Editing a minibinder against an ATP/GTP-binding protein

A phenylalanine in a loop of the target, an ATP/GTP-binding protein from Enterobacterales, offers its ring to a 66-residue minibinder. Nearby, the binder's first strand pairs backbone to backbone with a target strand bearing arginines and valines. Every structure here is a prediction, and every verdict on binding is computed from those structures rather than measured.

Target sequence: MDVKRYYDFHHRRGVIVESGKVSNLDAMDITAPYTPGALRGGSHVHVFSPNGERVSFTYNDHVMHELDPALDLRNVGVAAPFGPVNVQKQHPREYSGSHWCVLVSKTTPTPQPGSDEINRAYEEGWVGNHALAFIGDTLSPKGEKVPELFIVELPQDEAGWKVAGDAPLSVERKQPCPRHRVVSCSDV

Starting binder: MSRVAIDVDDDIPPDEPVAEFYDRNGRLLAELYPGLIDTVSLDVSLFDYVRVRNRDGSFTRVQVRR

Here is the predicted structure of the unmutated complex.
């Protein structure tokens, strides 16, 4: 029987080719307690930084989706060449990767009105080799959705990288990379 | 130095490729299948482009950057 497949962002992953070697970009670990530097869901829209050292991507968390689809919010991540990231396979979807991945945005289903909290992050783009811009959906003080421009400055070295972000979440989440609201269509 | 980063969809039949690697003459050098990439080596003197499978089963050509 031919089982129809449907598109699911949680099944997409990065592949990198360097110097003739084809390898997994990200590692995948969807089984608690998870692996630092590995993802727990799908990535796509993989884009090199200008110097080719980093790769940005859009991310959706499989573990959060399985828990509650309303918690599976679109985030932005970055892969850095500080691997390998080794995953002991406990599930068929799990694999080791060549890059240490972090989320560089932080989202919540219930942004505080008037704050810089966002419901989702999207439309990411590199600003030089060490910063990423993206649109984040905030709530105005009156509770209206406002798409705003954010920029995140990324750690440049391995030690800073491995501390700056978390593996994509368990229920208790460490703070992602610091971000700054830059310009908003609603702010003049 | 030849490099490319692509995104692939592992949610397809395991006997169908997610990506195909070619030389400049259209000769297939390697195939990548869902679920696993341990290591695939390409001859850098030959490798020219990759075809990446789209959701609808078609392929998109991605040229190697030099």
């Amino acid at each position: 029987m031919d089982v129809k497949r449907y598109y699911d962002f949680h099944h997409r992953r990065g592949v990198i080719v360097e110097s003739g070697k084809v390898s997994n970009l990200d590692a995948m670990d969807i089984t608690a307690p998870y692996t630092p530097g590995a993802l727990r869901g799908g990535s796509h829209v993989h884009v090199f930084s200008p110097n080719g050292e980093r790769v940005s991507f859009t991310y959706n968390d499989h573990v959060m989706h399985e828990l509650d689809p309303a918690l599976d919010l679109r985030n932005v991540g970055v892969a850095a060449p500080f691997g390998p990231v080794n995953v002991q396979k406990q599930h068929p979807r799990e694999y080791s990767g060549s890059h240490w991945c972090v989320l560089v945005s932080k989202t919540t289903p219930t942004p505080q009105p008037g704050s810089d909290e966002i419901n989702r992050a999207y439309e990411e783009g590199w600003v030089g080799n060490h910063a990423l811009a993206f649109i984040g959906d905030t709530l105005s003080p009156k509770g209206e959705k406002v798409p705003e421009l954010f920029i995140v400055e990324l750690p440049q070295d391995e030690a800073g990288w491995k501390v700056a972000g978390d593996a994509p979440l368990s229920v208790e989440r460490k703070q992602p990379c610091p971000r700054h609201r830059v310009v908003s269509c609603s702010d003049v | 130095m030849s490099r490319v980063a692509i995104d692939v969809d592992d949610d397809i039949p395991p006997d169908e490729p997610v990506a195909e690697f070619y030389d400049r003459n259209g000769r297939l050098l390697a195939e990548l299948y869902p679920g696993l990439i341990d290591t695939v080596s390409l001859d850098v003197s030959l490798f020219d482009y990759v075809r990446v499978r789209n959701r609808d089963g078609s392929f998109t050509r991605v040229q190697v950057r030099r």

Each mutant is compared with the parent sequence, meaning the best design up to that point. Edits always refer to the binder.

1. What does T39M do in a binder loop? The modelled interface stays about the same. Threonine rests against target K21, and methionine does likewise. The longer, greasier side chain finds no additional partner, and the parent sequence keeps T39.

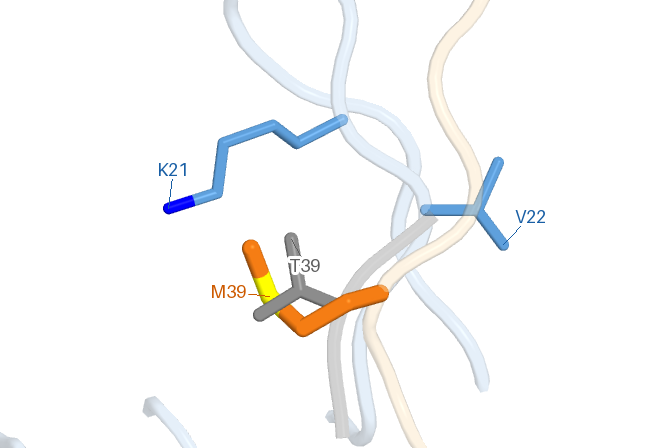
T39M beside target K21 and V22, with the old side chain in gray, the new one in orange and target residues in blue. Here and below, any dashes link polar atoms that lie close in one sampled model; the text counts only contacts that most of the models share.

2. How does L32E fare in the binder's third strand? The modelled interface deteriorates. Leucine packs against target V15, whereas the glutamate mutant cannot be placed on the target with confidence. A charged group is probably a poor neighbour for this nonpolar surface, since it must shed water without gaining a polar partner. L32 stays.

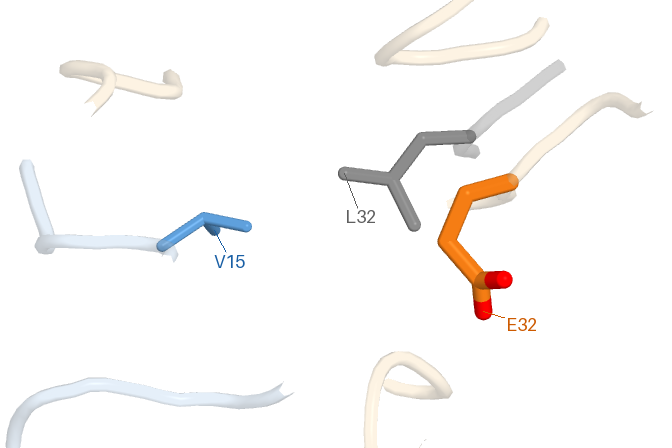
L32E near target V15.

3. What follows from V4I/D10P? This pair makes the modelled interface deteriorate and is dropped. In the parent sequence, V4 lies against target V17 and bonds to its backbone, while D10 has a backbone hydrogen bond with target H11 and a salt bridge with target R13. The mutant has no reliable pose. Proline removes both a charge and a backbone NH, which could be responsible, but the bulkier isoleucine may also contribute.

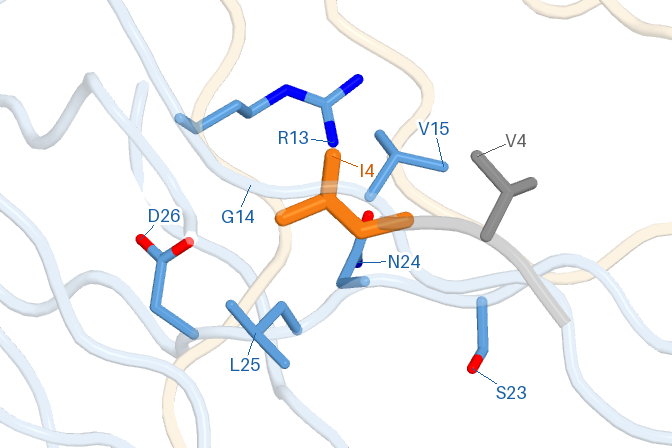
V4I laid onto the earlier design's pose, with target R13, G14, V15, S23, N24 and L25.

4. What happens with A5V in the first strand? The modelled interface improves. Alanine reaches only target F48, while valine also meets target I16 and H46. Its branched side chain suits a strand and plausibly fills space that alanine leaves open. Binder D7 also gains a hydrogen bond to the backbone of target V45, although binder V40 loses one with target V22. A5V joins the parent sequence.

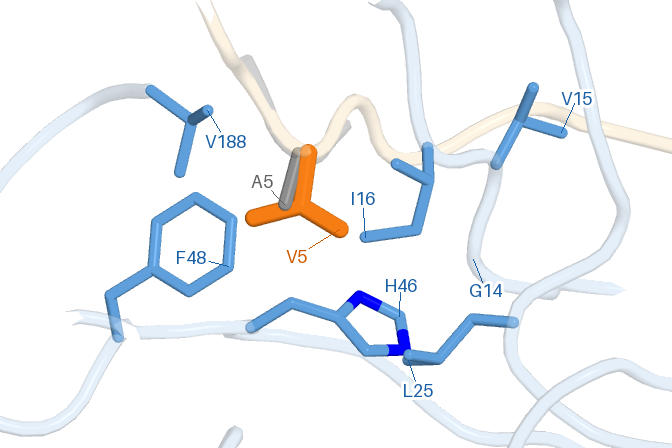
A5V among target I16, H46 and F48.

5. How does the loop edit G35D turn out? It improves the modelled interface and is carried forward. Glycine only grazes target R13, and aspartate has no lasting contact with the target. Nearby, however, binder D38 gains hydrogen bonds to target N24 and the backbone of target V22. The benefit may be indirect, with a less flexible residue settling the loop into a useful shape.

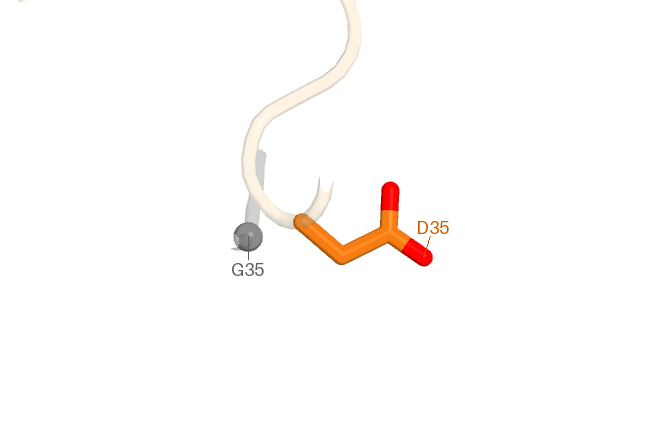
G35D with the old binder laid onto the new pose, and no target residue close enough to draw.

6. What comes of R3K in the first strand? With lysine, the modelled interface deteriorates. Both side chains lie against target E18 and F48 and hydrogen-bond to the backbone of target G52, but only arginine forms a salt bridge with E18. Binder R65 also loses its hold on target F48 and P50. Arginine's longer reach and broader hydrogen-bonding tip may serve this corner better, and R3 remains.

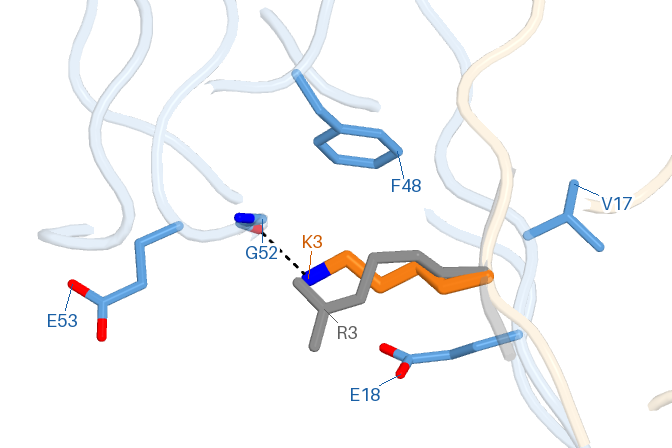
R3K near target E18, F48 and G52.

7. What is the effect of D7Y/R55K? The modelled interface deteriorates, so neither edit is kept. D7 sits against target H44 and H46 and makes hydrogen bonds with target R12 and V45. Tyrosine gives these up and merely leans on R12. Binder position 55 only skims the target with either side chain. Losing the compact aspartate is therefore the likelier cause, though the edits are not tested apart.

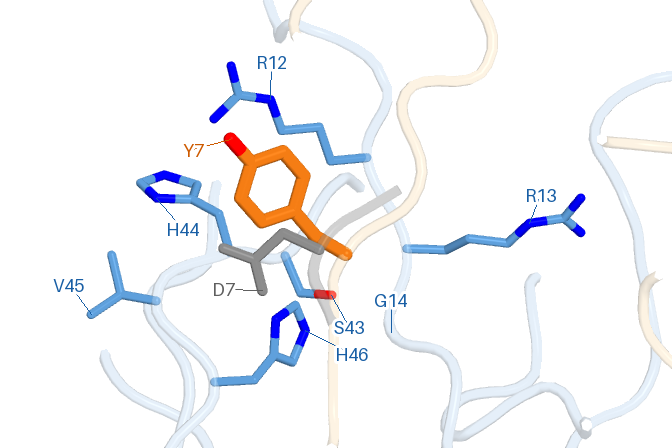
D7Y with target R12, H44, V45 and H46.

8. Where does the loop edit I37V lead? It leaves the modelled interface essentially unchanged. Isoleucine touches target V15 and N24, while the shorter valine has no steady partner. Elsewhere, binder L36 meets target V22 and binder D10 gains a salt bridge with target R93, but binder R3 loses its bridge with target E18. Gains and losses may roughly cancel. The parent sequence retains I37.

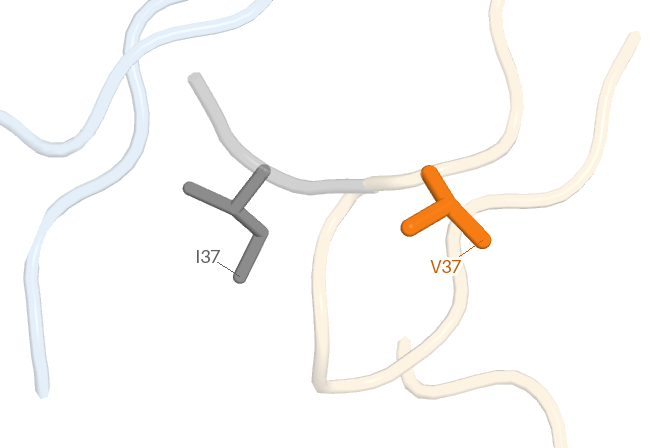
I37V with the old binder laid onto the new pose, and no target residue within drawing range.

9. What does V4A/I6L/P34L bring? The modelled interface improves greatly. Binder positions 4 and 6 keep their backbone bonds with target V17 and V15. Alanine gives up valine's side-chain contact with V17, and L6 packs there, whereas I6 lay against V15. In the loop, L34 rests on target R13, where proline had no stable contact. The smaller residue may make room for leucine, and arginine's hydrocarbon stem can accept a nonpolar neighbour, but no single edit can be credited. All three enter the parent sequence.

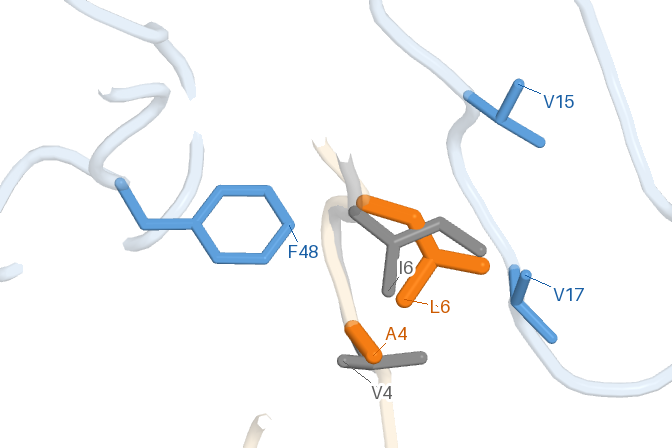
I6L and V4A with target V15, V17 and F48.

10. How does S2Y/L6M/L34F compare? Here the modelled interface deteriorates sharply. Tyrosine, like serine, hardly reaches the target. M6 keeps the backbone bond but packs against target V15 instead of V17, and F34 lies on target R13 as leucine did. Binder R3, V5 and D38 each lose a contact, while others appear. These shifts do not readily explain so large a decline, and the set is discarded.

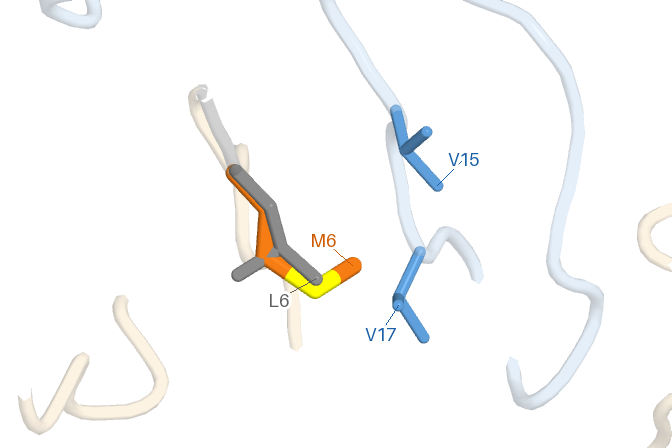
L6M beside target V15 and V17.

11. What results from the two loop edits D10E/S41E? Together they improve the modelled interface. E10 preserves aspartate's backbone bond with target H11 and salt bridge with target R93. It gives up a further hydrogen bond to H11 but adds packing against target R13 and R93. E41 loses serine's hydrogen bond to target G20 and only brushes target K21. A longer acid may fit better between the arginines, although its share of the gain is not isolated. Both edits are carried forward.

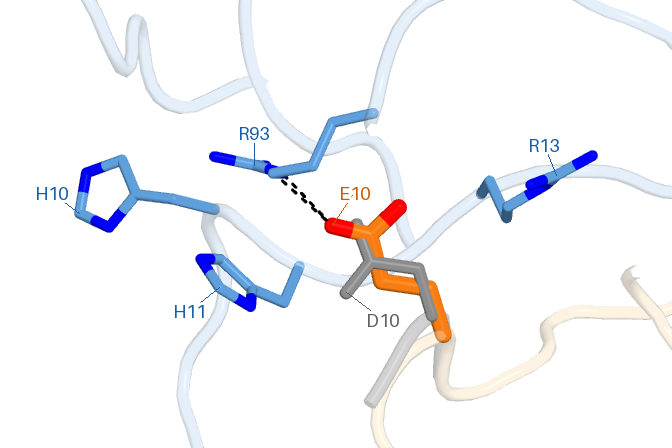
D10E among target H10, H11, R13 and R93.

12. What does D43E do in a binder loop? The modelled interface deteriorates. Aspartate scarcely touches target G20, and glutamate makes no consistent contact, so direct interactions do not account for the result. Binder A4 and F21 lose packing on target V17 and V22 respectively, which may reflect a small shift of the whole binder. D43 is retained.

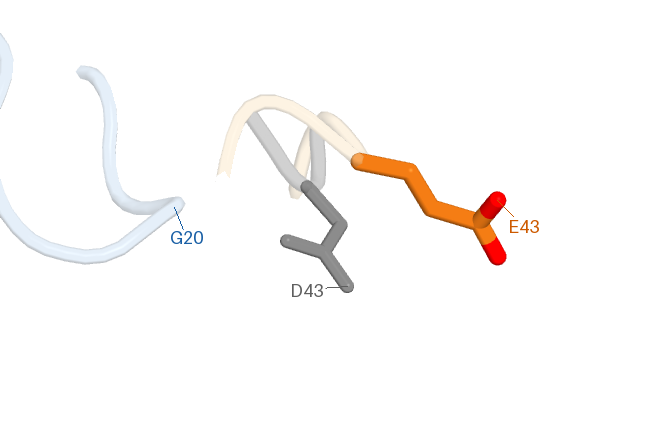
D43E near target G20.

13. How does L6P/D9P/R65K fare? The modelled interface deteriorates severely, and no trustworthy pose remains. In the parent sequence, L6 pairs with target V15, D9 forms a salt bridge with target R12, and R65 packs on target F48 while bonding to the backbone of target S49 and P50. Proline cannot donate a backbone hydrogen bond, so two in the first strand probably disrupt its pairing. The lysine's role is unresolved, and all three edits are rejected.

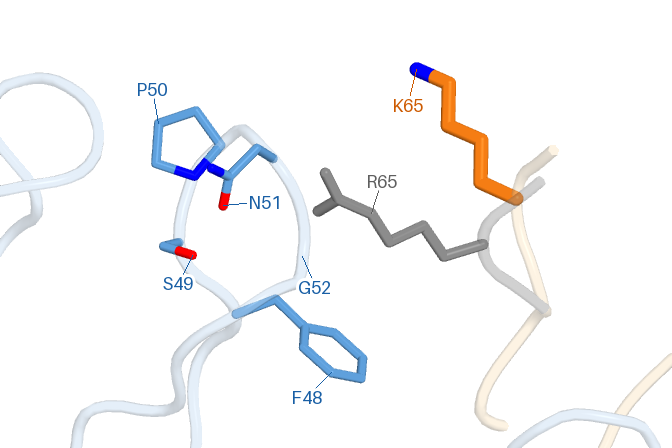
R65K laid onto the earlier design's pose, with target F48, S49, P50, N51 and G52.

14. What happens with A4E/D11E? A steep deterioration of the modelled interface follows. E4 keeps the backbone bond with target V17 but loses alanine's packing there. E11 still touches target H11 but lacks aspartate's hydrogen bond to it. Binder L6 and F21 also lose contact with target valines. A charge beside the nonpolar patch is a plausible cause, though either edit could matter. Neither is kept.

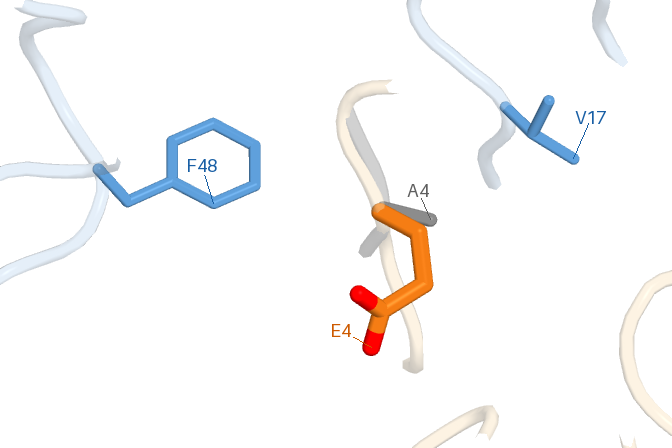
A4E near target V17 and F48.

15. What does M1R change at the start of the chain? The modelled interface holds about level. Methionine grazes target S19, and arginine grazes target E53 without forming a salt bridge. This end of the binder seems too loosely engaged for the new charge to count, and the parent sequence keeps M1.

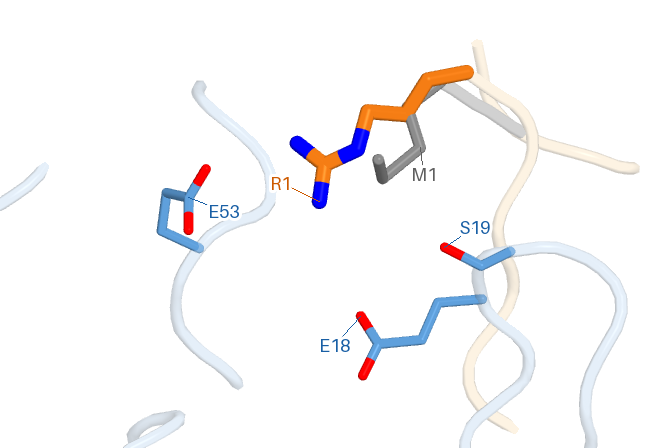
M1R near target E18, S19 and E53.

16. How does R3L/E10K/L32M turn out? The modelled interface deteriorates markedly, and the edits are set aside. L3 still packs on target F48 and G52 but cannot make arginine's hydrogen bonds to the backbone of target N51 and G52. K10 replaces the salt bridge to target R93 with a like charge close by. M32 keeps contact with target V15 but loses target V22. Each change could hurt, and their shares cannot be separated.

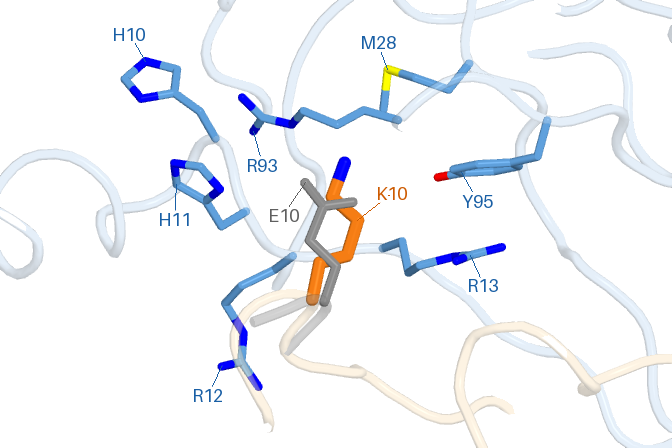
E10K among target H11, R12, R13 and R93.

The best design overall is mutant 11, which carries V4A/A5V/I6L/D10E/P34L/G35D/S41E. Its interface is confidently predicted and greatly improved over the starting model.

Final binder: MSRAVLDVDEDIPPDEPVAEFYDRNGRLLAELYLDLIDTVELDVSLFDYVRVRNRDGSFTRVQVRR

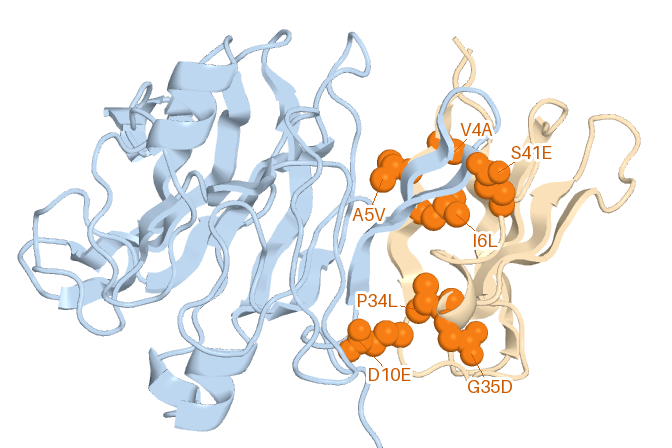
The whole final complex, with the target in pale blue, the binder in pale orange and side chains that differ from the start as orange spheres.

The predictions favor an unbroken first strand in the binder, with positions 4, 6 and 8 paired to target V17, V15 and R13. Nonpolar side chains cover the target's valines: alanine at binder position 4, leucine at 6, and F21 and L32 beside them. Valine at binder position 5 fits against target H46 and F48 and has the support of a single-edit comparison. The leucine at binder position 34, resting on target R13, arrives only as part of a group.

At the polar end, the models prefer acids at binder positions 7, 9 and 10, facing target R12 and R93, with the compact D7 also tucked against target H44 and H46. They favor arginine at binder position 3, which joins binder R65 in packing on target F48 and bonding to the backbone of its loop. Aspartate at binder position 35 appears to help indirectly.

The predictions argue against proline in the pairing strand, charges against the target's valines, a bulky ring at binder position 7 and a positive charge near target R93, although much of that evidence comes from combined edits. Even conservative swaps such as R3K and D43E can weaken predicted binding.